A nanobody against the RGS domain of Regulator of G-protein signaling 1

The target is the RGS domain of Regulator of G-protein signaling 1 from Xenopus tropicalis. The site is mostly helical, with acidic and basic side chains around a small hydrophobic patch.

Target sequence: SLEKLLISEDGQSVFREFLKSEFSEENIEFWLACEDYKATNDSEELRCKANVIYQEFIQPNANKQINIDFSTRNSVTKDLLEPTITTFNDAQKMIFILMERDSYPRFLKSEIFLRLA

Starting nanobody: DVQLVESGGGLVQPGGSLRLSCAASGRTSGLSTMGWFRQAPGKEREFIGAIWVTGGTTYYALSEKGRFTISRDNSKNTLYLQMNSLRPEDTAVYYCAARRLGLLFSPSDARYWGQGTLVTVSS

In silico complex, binder last:
Amino acid sequence: SLEKLLISEDGQSVFREFLKSEFSEENIEFWLACEDYKATNDSEELRCKANVIYQEFIQPNANKQINIDFSTRNSVTKDLLEPTITTFNDAQKMIFILMERDSYPRFLKSEIFLRLA
Amino acid sequence: DVQLVESGGGLVQPGGSLRLSCAASGRTSGLSTMGWFRQAPGKEREFIGAIWVTGGTTYYALSEKGRFTISRDNSKNTLYLQMNSLRPEDTAVYYCAARRLGLLFSPSDARYWGQGTLVTVSS
Repeated sequence: SLEKLLISEDGQSVFREFLKSEFSEENIEFWLACEDYKATNDSEELRCKANVIYQEFIQPNANKQINIDFSTRNSVTKDLLEPTITTFNDAQKMIFILMERDSYPRFLKSEIFLRLA
Repeated sequence: DVQLVESGGGLVQPGGSLRLSCAASGRTSGLSTMGWFRQAPGKEREFIGAIWVTGGTTYYALSEKGRFTISRDNSKNTLYLQMNSLRPEDTAVYYCAARRLGLLFSPSDARYWGQGTLVTVSS
């Protein structure tokens, strides 16, 4: 499963390589950044990480902007004033579902995956 | 494998400026973030700041007061740290670090380290 693949660094790296070949590596980069974010214990560090994730993946002119709906994007934008551990949860879930339904089935048929099997 | 080699350290007077470089070589296409740490004598390694390699977003430690600027030359796979208004307490070994996936904030985040370059700020 995709969840199992993303547990290991090796799985993350090979899936990122596949996504890069499809010009969609921002999806796993965002997903993993959110995992790191949720593991953060310090409130000032959390705020810093939230702003970095927003600037890289979410803001209107982000270079690696992820494909999430307007409602979710607007919610994250409002939460940046006082971000919490849950600020990116909805966006992260949307991106996981996108990868699981779209990219992951193609990955399982790819040369990258078959080389591992 | 990724190799990181810092350069540009040295002796500088208080109020001076110095630009550090970190040349990255090897399989650098897999890196997500690169950044700078420093370690003063008797202290733990301290995060200075980092940059997302692909998107270019920079970020800095909360204690950073705006005297240091991080930039990167993609064509040369080289990371820079511009240090201005240097003070004696900036004396430290400065380390380049990199991570494959995720943010770089603490020493445990780094997959790769350079060997460091010494910066001494003294009159």

Structures and outcomes alike are computed, with each change in binding reflecting a prediction model's assessment of the interface. Numbering is sequential along each chain. Every round edits the template, the best binder so far.

The first round makes Leu101Tyr/Arg111Thr in CDR3. Leu101 rests against target Gln12, Arg16 and Leu32, and Arg111 forms a salt bridge with target Glu9. The thing to know about this pair is that it leaves predicted binding about the same, so the template stands. The bridge goes, but new hydrogen bonds may compensate, from Tyr101 to the target's Ser13 backbone and from binder Trp52 to target Glu29.

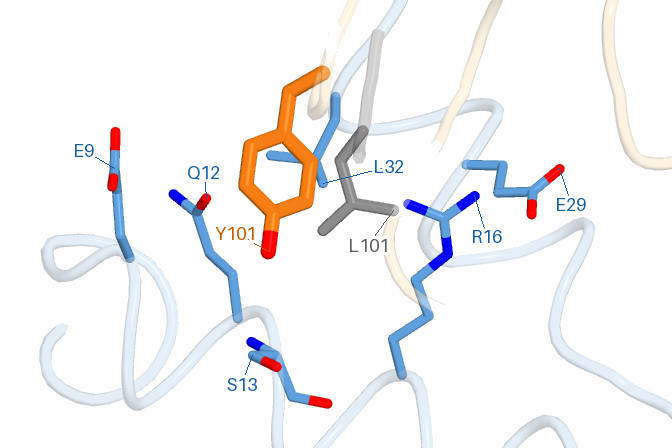
Leu101Tyr, old side chain gray and new orange, with target Gln12, Ser13, Arg16 and Leu32 in blue. Dashes in these pictures mark polar contacts in a single prediction; the text counts only contacts that most of the models share.

Arg99Phe/Arg100Leu replaces two CDR3 arginines, the first paired with target Asp36, the second grazing target Ser13. The verdict is greatly reduced predicted binding. The variant cannot be placed reliably, though losing positive charge beside an aspartate is a plausible cause.

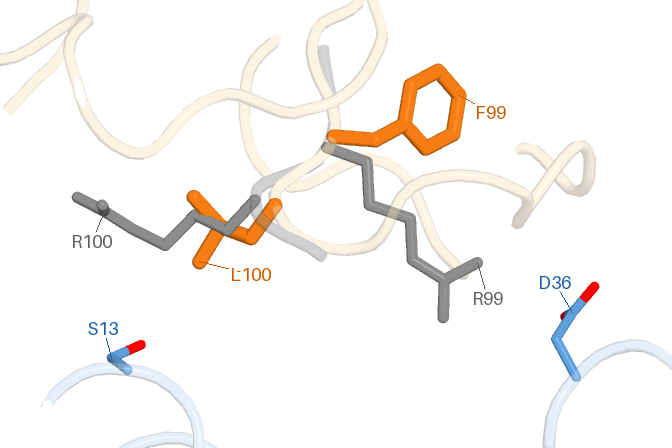
Arg99Phe/Arg100Leu laid onto the template's pose, near target Ser13 and Asp36.

Trp52Arg/Leu101Asn changes a CDR2 tryptophan lying against target Ala33, Glu56 and Phe57, along with the leucine beside target Gln12, Arg16 and Leu32. The computed binding verdict: improved, and this becomes the template. Arg52 forms a salt bridge with target Glu56, Asn101 hydrogen-bonds to target Gln12 and Arg16, and binder Leu103 gains a backbone hydrogen bond to target Asp36. Both edits give polar groups polar partners, so either could be responsible.

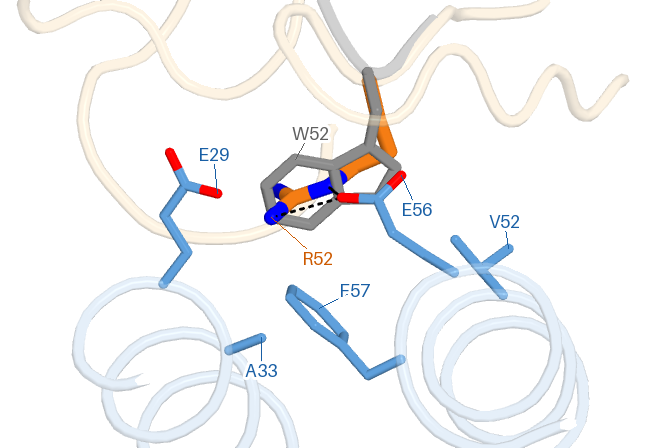
Trp52Arg with target Ala33, Val52, Glu56 and Phe57.

Gly55Asn/Gly102Ile adds side chains in CDR2 and CDR3. The Gly55 backbone hydrogen-bonds to target Asn63, while Gly102 brushes target Asp36. This variant is dropped, as it is predicted to bind far worse. No dependable pose emerges; one or both positions may need glycine's compactness or flexibility.

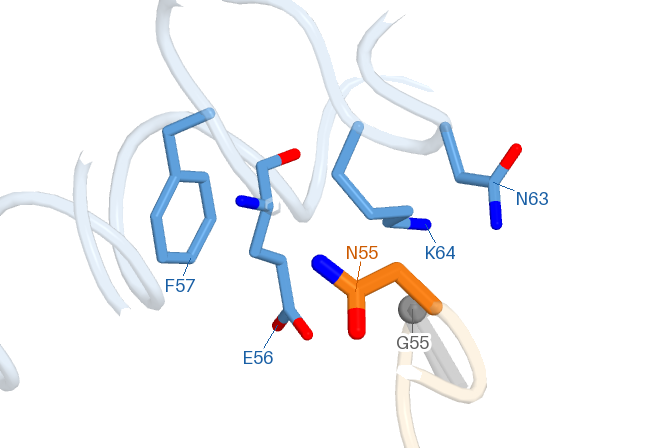
Gly55Asn laid onto the template's pose, near target Glu56, Asn63 and Lys64.

In Thr57Asp/Leu103Ala, the original CDR2 threonine touches target Gln55 and hydrogen-bonds to Glu56, and the CDR3 leucine covers target Lys49 and Val52. If these edits are made, predicted binding falls steeply. The pose is uncertain, but aspartate could repel target Glu56, and alanine offers less hydrophobic surface.

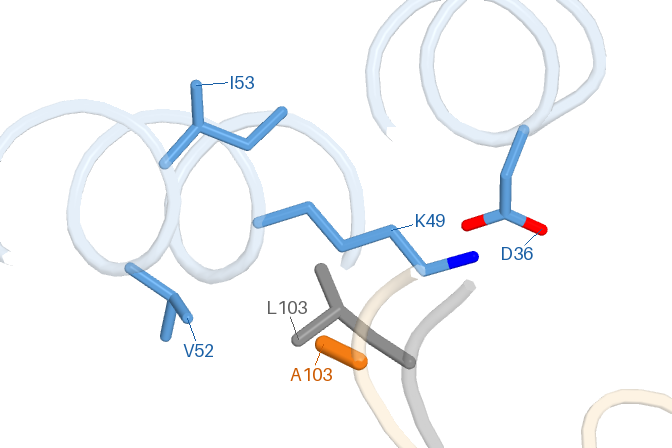
Leu103Ala with target Asp36, Lys49, Val52 and Ile53.

Thr54Ser removes a methyl group from a CDR2 residue that hydrogen-bonds to target Glu29. The thing to know is that it strengthens the modelled interaction, and it joins the template. Ser54 keeps that bond and adds one to target Lys64, although binder Asn101 loses its bond to target Arg16. The unbranched side chain probably positions its hydroxyl more freely.

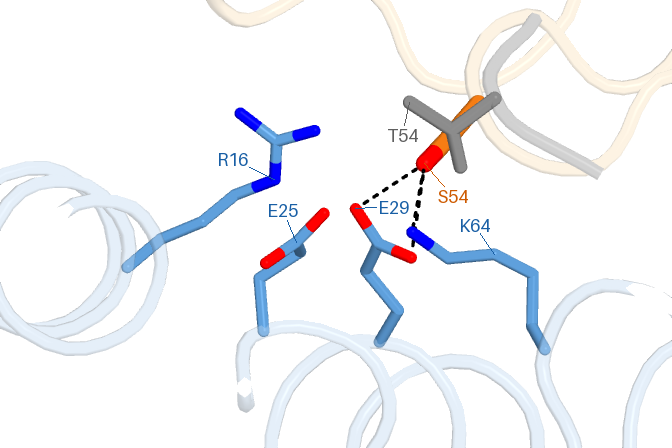
Thr54Ser with target Glu29 and Lys64.

Gly102Ala adds a methyl group where CDR3 skims target Asp36. The verdict is sharply reduced predicted binding. Ala102 presses on that aspartate, whose salt bridge with binder Arg99 disappears. Even a small side chain seems to crowd this pairing, which could also explain the result with Ile102.

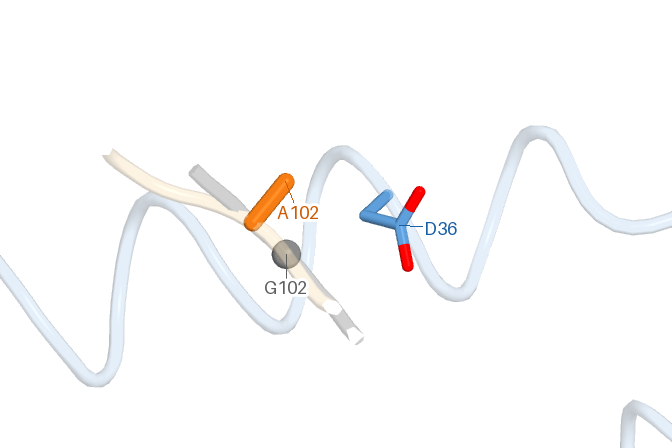
Gly102Ala beside target Asp36.

Leu31Asp/Val53Leu alters CDR1 and CDR2 residues that have no lasting contact with the target. The computed verdict: much worsened. Asp31 reaches target Arg16, while Leu53 finds no partner. Binder Ser29 loses its backbone hydrogen bond to target Arg16, and binder Arg52 leaves target Val52. These shifts do not reveal which edit is costly.

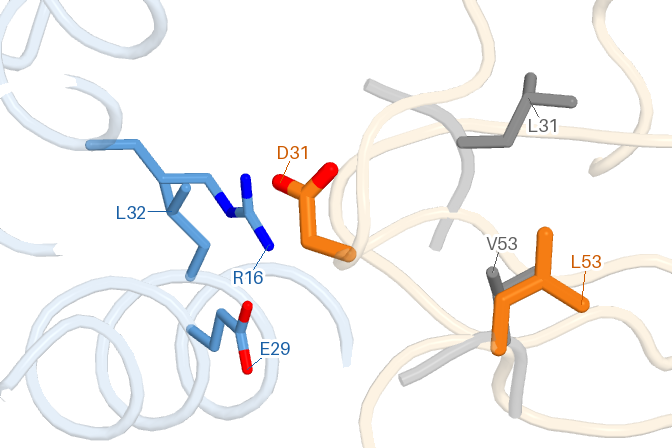
Leu31Asp/Val53Leu, with the old binder laid onto the new pose, near target Arg16, Glu29 and Leu32.

Arg52Tyr replaces the arginine that touches target Val52 and pairs with Glu56. The variant is set aside, with weaker predicted binding. Tyr52 lies against target Glu56 and Phe57, but a neutral ring apparently cannot make up for the salt bridge.

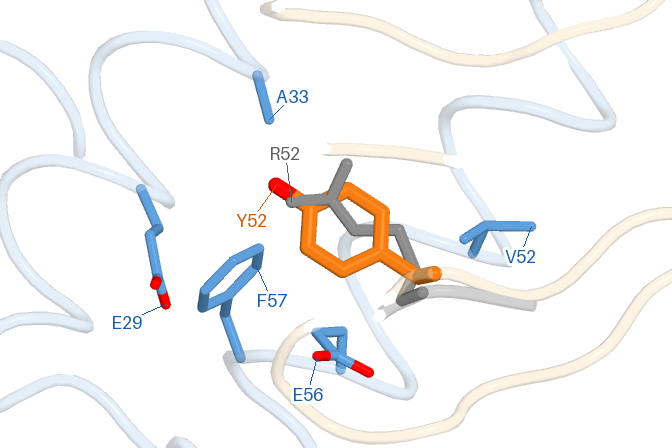
Arg52Tyr with target Val52, Glu56 and Phe57.

Ser54Trp/Tyr59Thr changes the serine bonded to target Glu29 and Lys64 and a CDR2 tyrosine resting on target Val52. With these edits, expected binding goes far down. Trp54 meets target Arg16 and Glu29 without either hydrogen bond, and Thr59 still touches target Val52. New CDR3 contacts seem insufficient to offset the lost bonds or the smaller residue at 59.

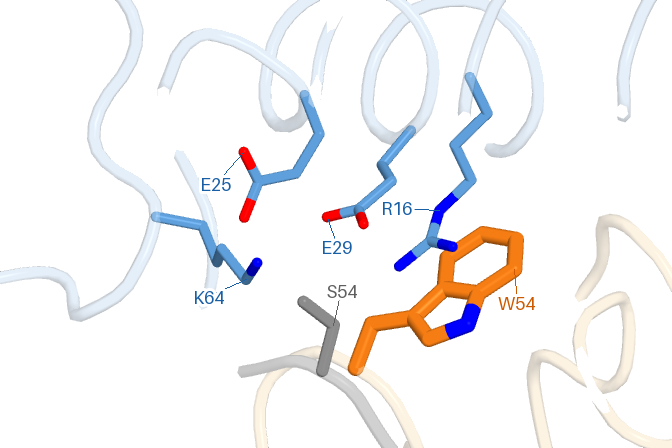
Ser54Trp with target Arg16, Glu29 and Lys64.

Arg52Trp/Arg111Lys edits the arginines paired with target Glu56 and Glu9. The thing to know is that it greatly weakens the predicted interaction. Lys111 keeps its salt bridge, whereas Trp52 cannot, and binder Ser54 loses its bond to target Lys64. Given the tyrosine result, position 52 is the likelier cause.

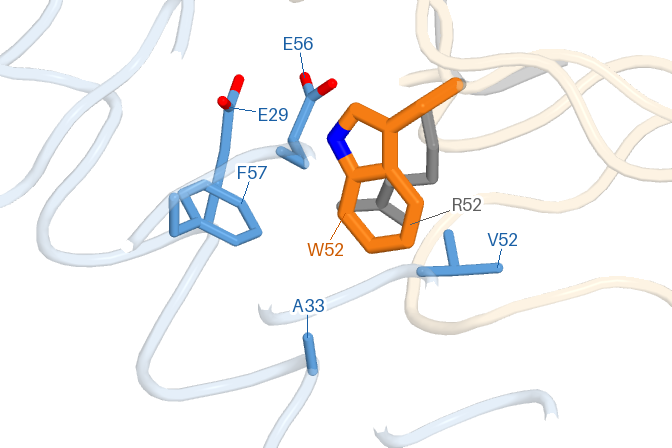
Arg52Trp with target Ala33, Glu56 and Phe57.

Gly55Phe/Gly102Gln revisits the glycines next to target Asn63 and Asp36. The verdict is far poorer computed binding. There is no trustworthy pose to inspect, but crowding at 102 alone might suffice.

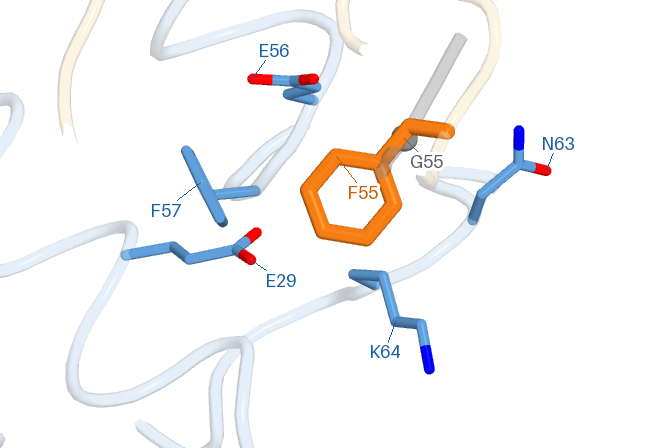
Gly55Phe with target Glu56, Phe57, Asn63 and Lys64.

Arg111His changes only the partner of target Glu9. The predicted binding verdict: worsened. Histidine, shorter and mostly neutral, makes no persistent contact. This suggests that the bridge matters and that its loss was offset in the first round.

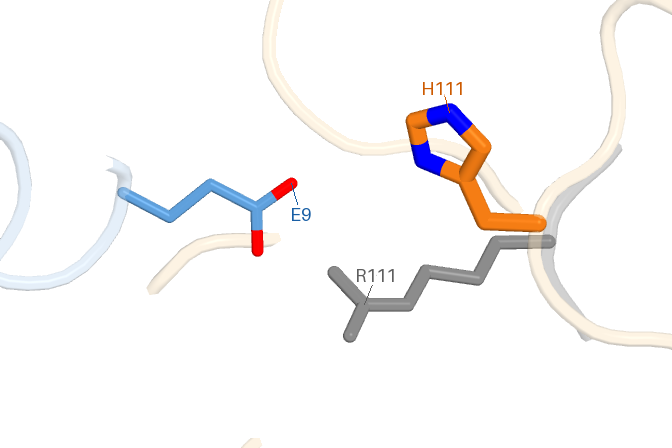
Arg111His with target Glu9.

Pro107Ala alters a CDR3 residue with no stable hold on the target. The variant brings no clear predicted gain or loss and is not carried forward. Alanine likewise stays out of contact.

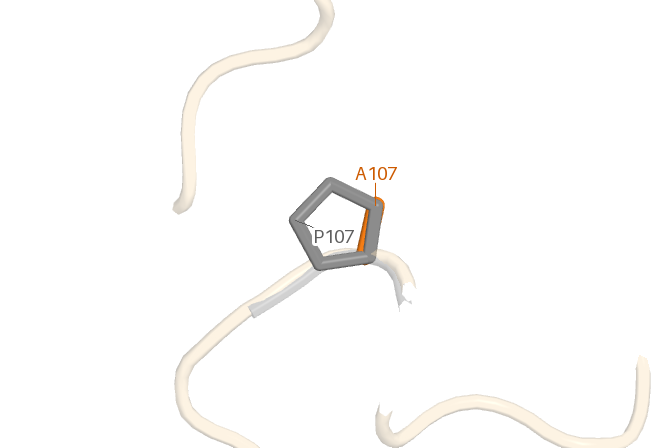
Pro107Ala, with no target residue near enough to draw.

Gly55Ala/Leu103Lys changes the glycine bonded to target Asn63 and the leucine lying on target Lys49 and Val52. If both are made, modelled binding drops steeply. No pose is reliable, but lysine would bring charge onto a hydrophobic patch beside another lysine, and alanine may strain CDR2.

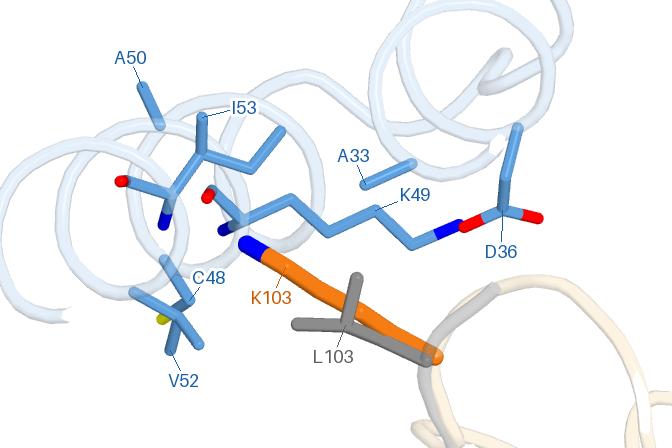
Leu103Lys laid onto the template's pose, near target Lys49, Val52 and Ile53.

Gly56His/Thr57Glu replaces a CDR2 glycine that grazes target Glu56 and the threonine hydrogen-bonded to it. The thing to know is that the predicted interaction weakens greatly. His56 makes no steady contact, and Glu57 touches target Gln55 and Glu56 without the hydrogen bond. As with aspartate here, repulsion between acids is a reasonable suspect.

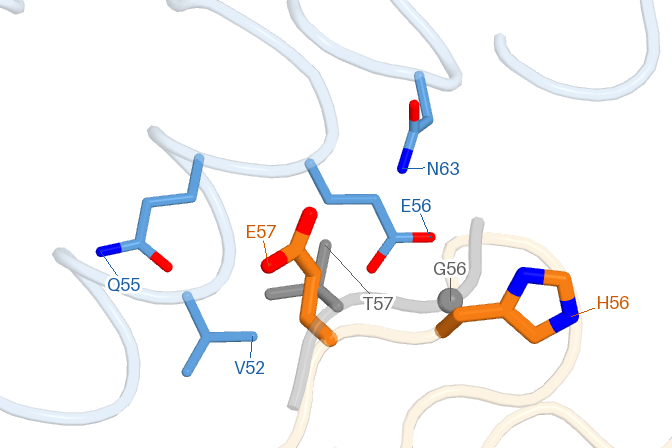
Gly56His/Thr57Glu with target Gln55, Glu56 and Asn63.

Leu31Asp/Phe105Val changes the unengaged CDR1 leucine and a CDR3 phenylalanine set against target Glu45, Cys48 and Lys49. The verdict is improved predicted binding, and both edits enter the template. Val105 keeps the same neighbors, while binder Tyr59 gains contact with target Cys48 and binder Leu103 with target Ile53. Asp31 touches target Arg16 and the like-charged Glu29. The smaller valine may let nearby residues settle closer, but neither edit is tested alone, and Asp31 also appears in a much poorer variant.

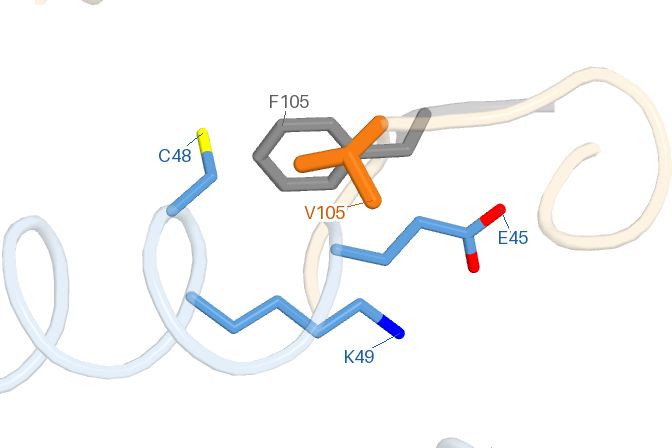
Phe105Val with target Glu45, Cys48 and Lys49.

The best design carries Leu31Asp/Trp52Arg/Thr54Ser/Leu101Asn/Phe105Val. It has a confidently modelled interface and is predicted to bind far better than the start.

Final sequence: DVQLVESGGGLVQPGGSLRLSCAASGRTSGDSTMGWFRQAPGKEREFIGAIRVSGGTTYYALSEKGRFTISRDNSKNTLYLQMNSLRPEDTAVYYCAARRNGLLVSPSDARYWGQGTLVTVSS

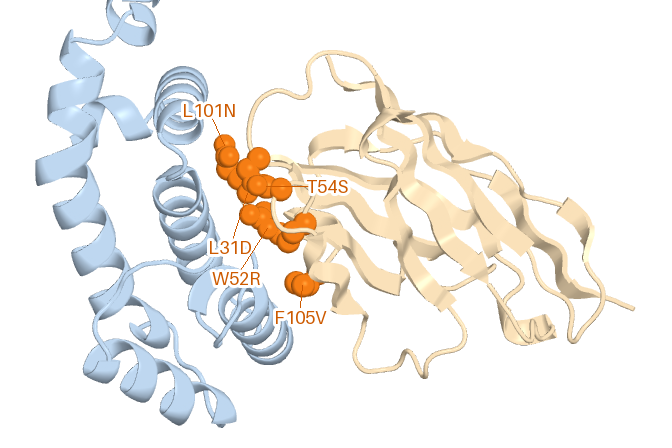
The final complex, target pale blue and binder pale orange, with changed side chains as orange spheres.

The predictions favor a binder that meets the target's acids with positive charge: Arg52 for target Glu56, Arg99 for target Asp36 and Arg111 for target Glu9. They favor small, neutral hydrogen-bonding residues, most clearly binder Ser54, and more tentatively Thr57 and Asn101. Binder Tyr59, Leu103 and Val105 supply hydrophobic cover for the target helix around Cys48 and Val52.

They disfavor aromatic rings at binder position 52 and even a methyl group added to Gly102. On the evidence of paired edits only, they also argue against replacing binder Gly55, adding bulk at 54, placing an acid at 57, and shrinking or charging Leu103.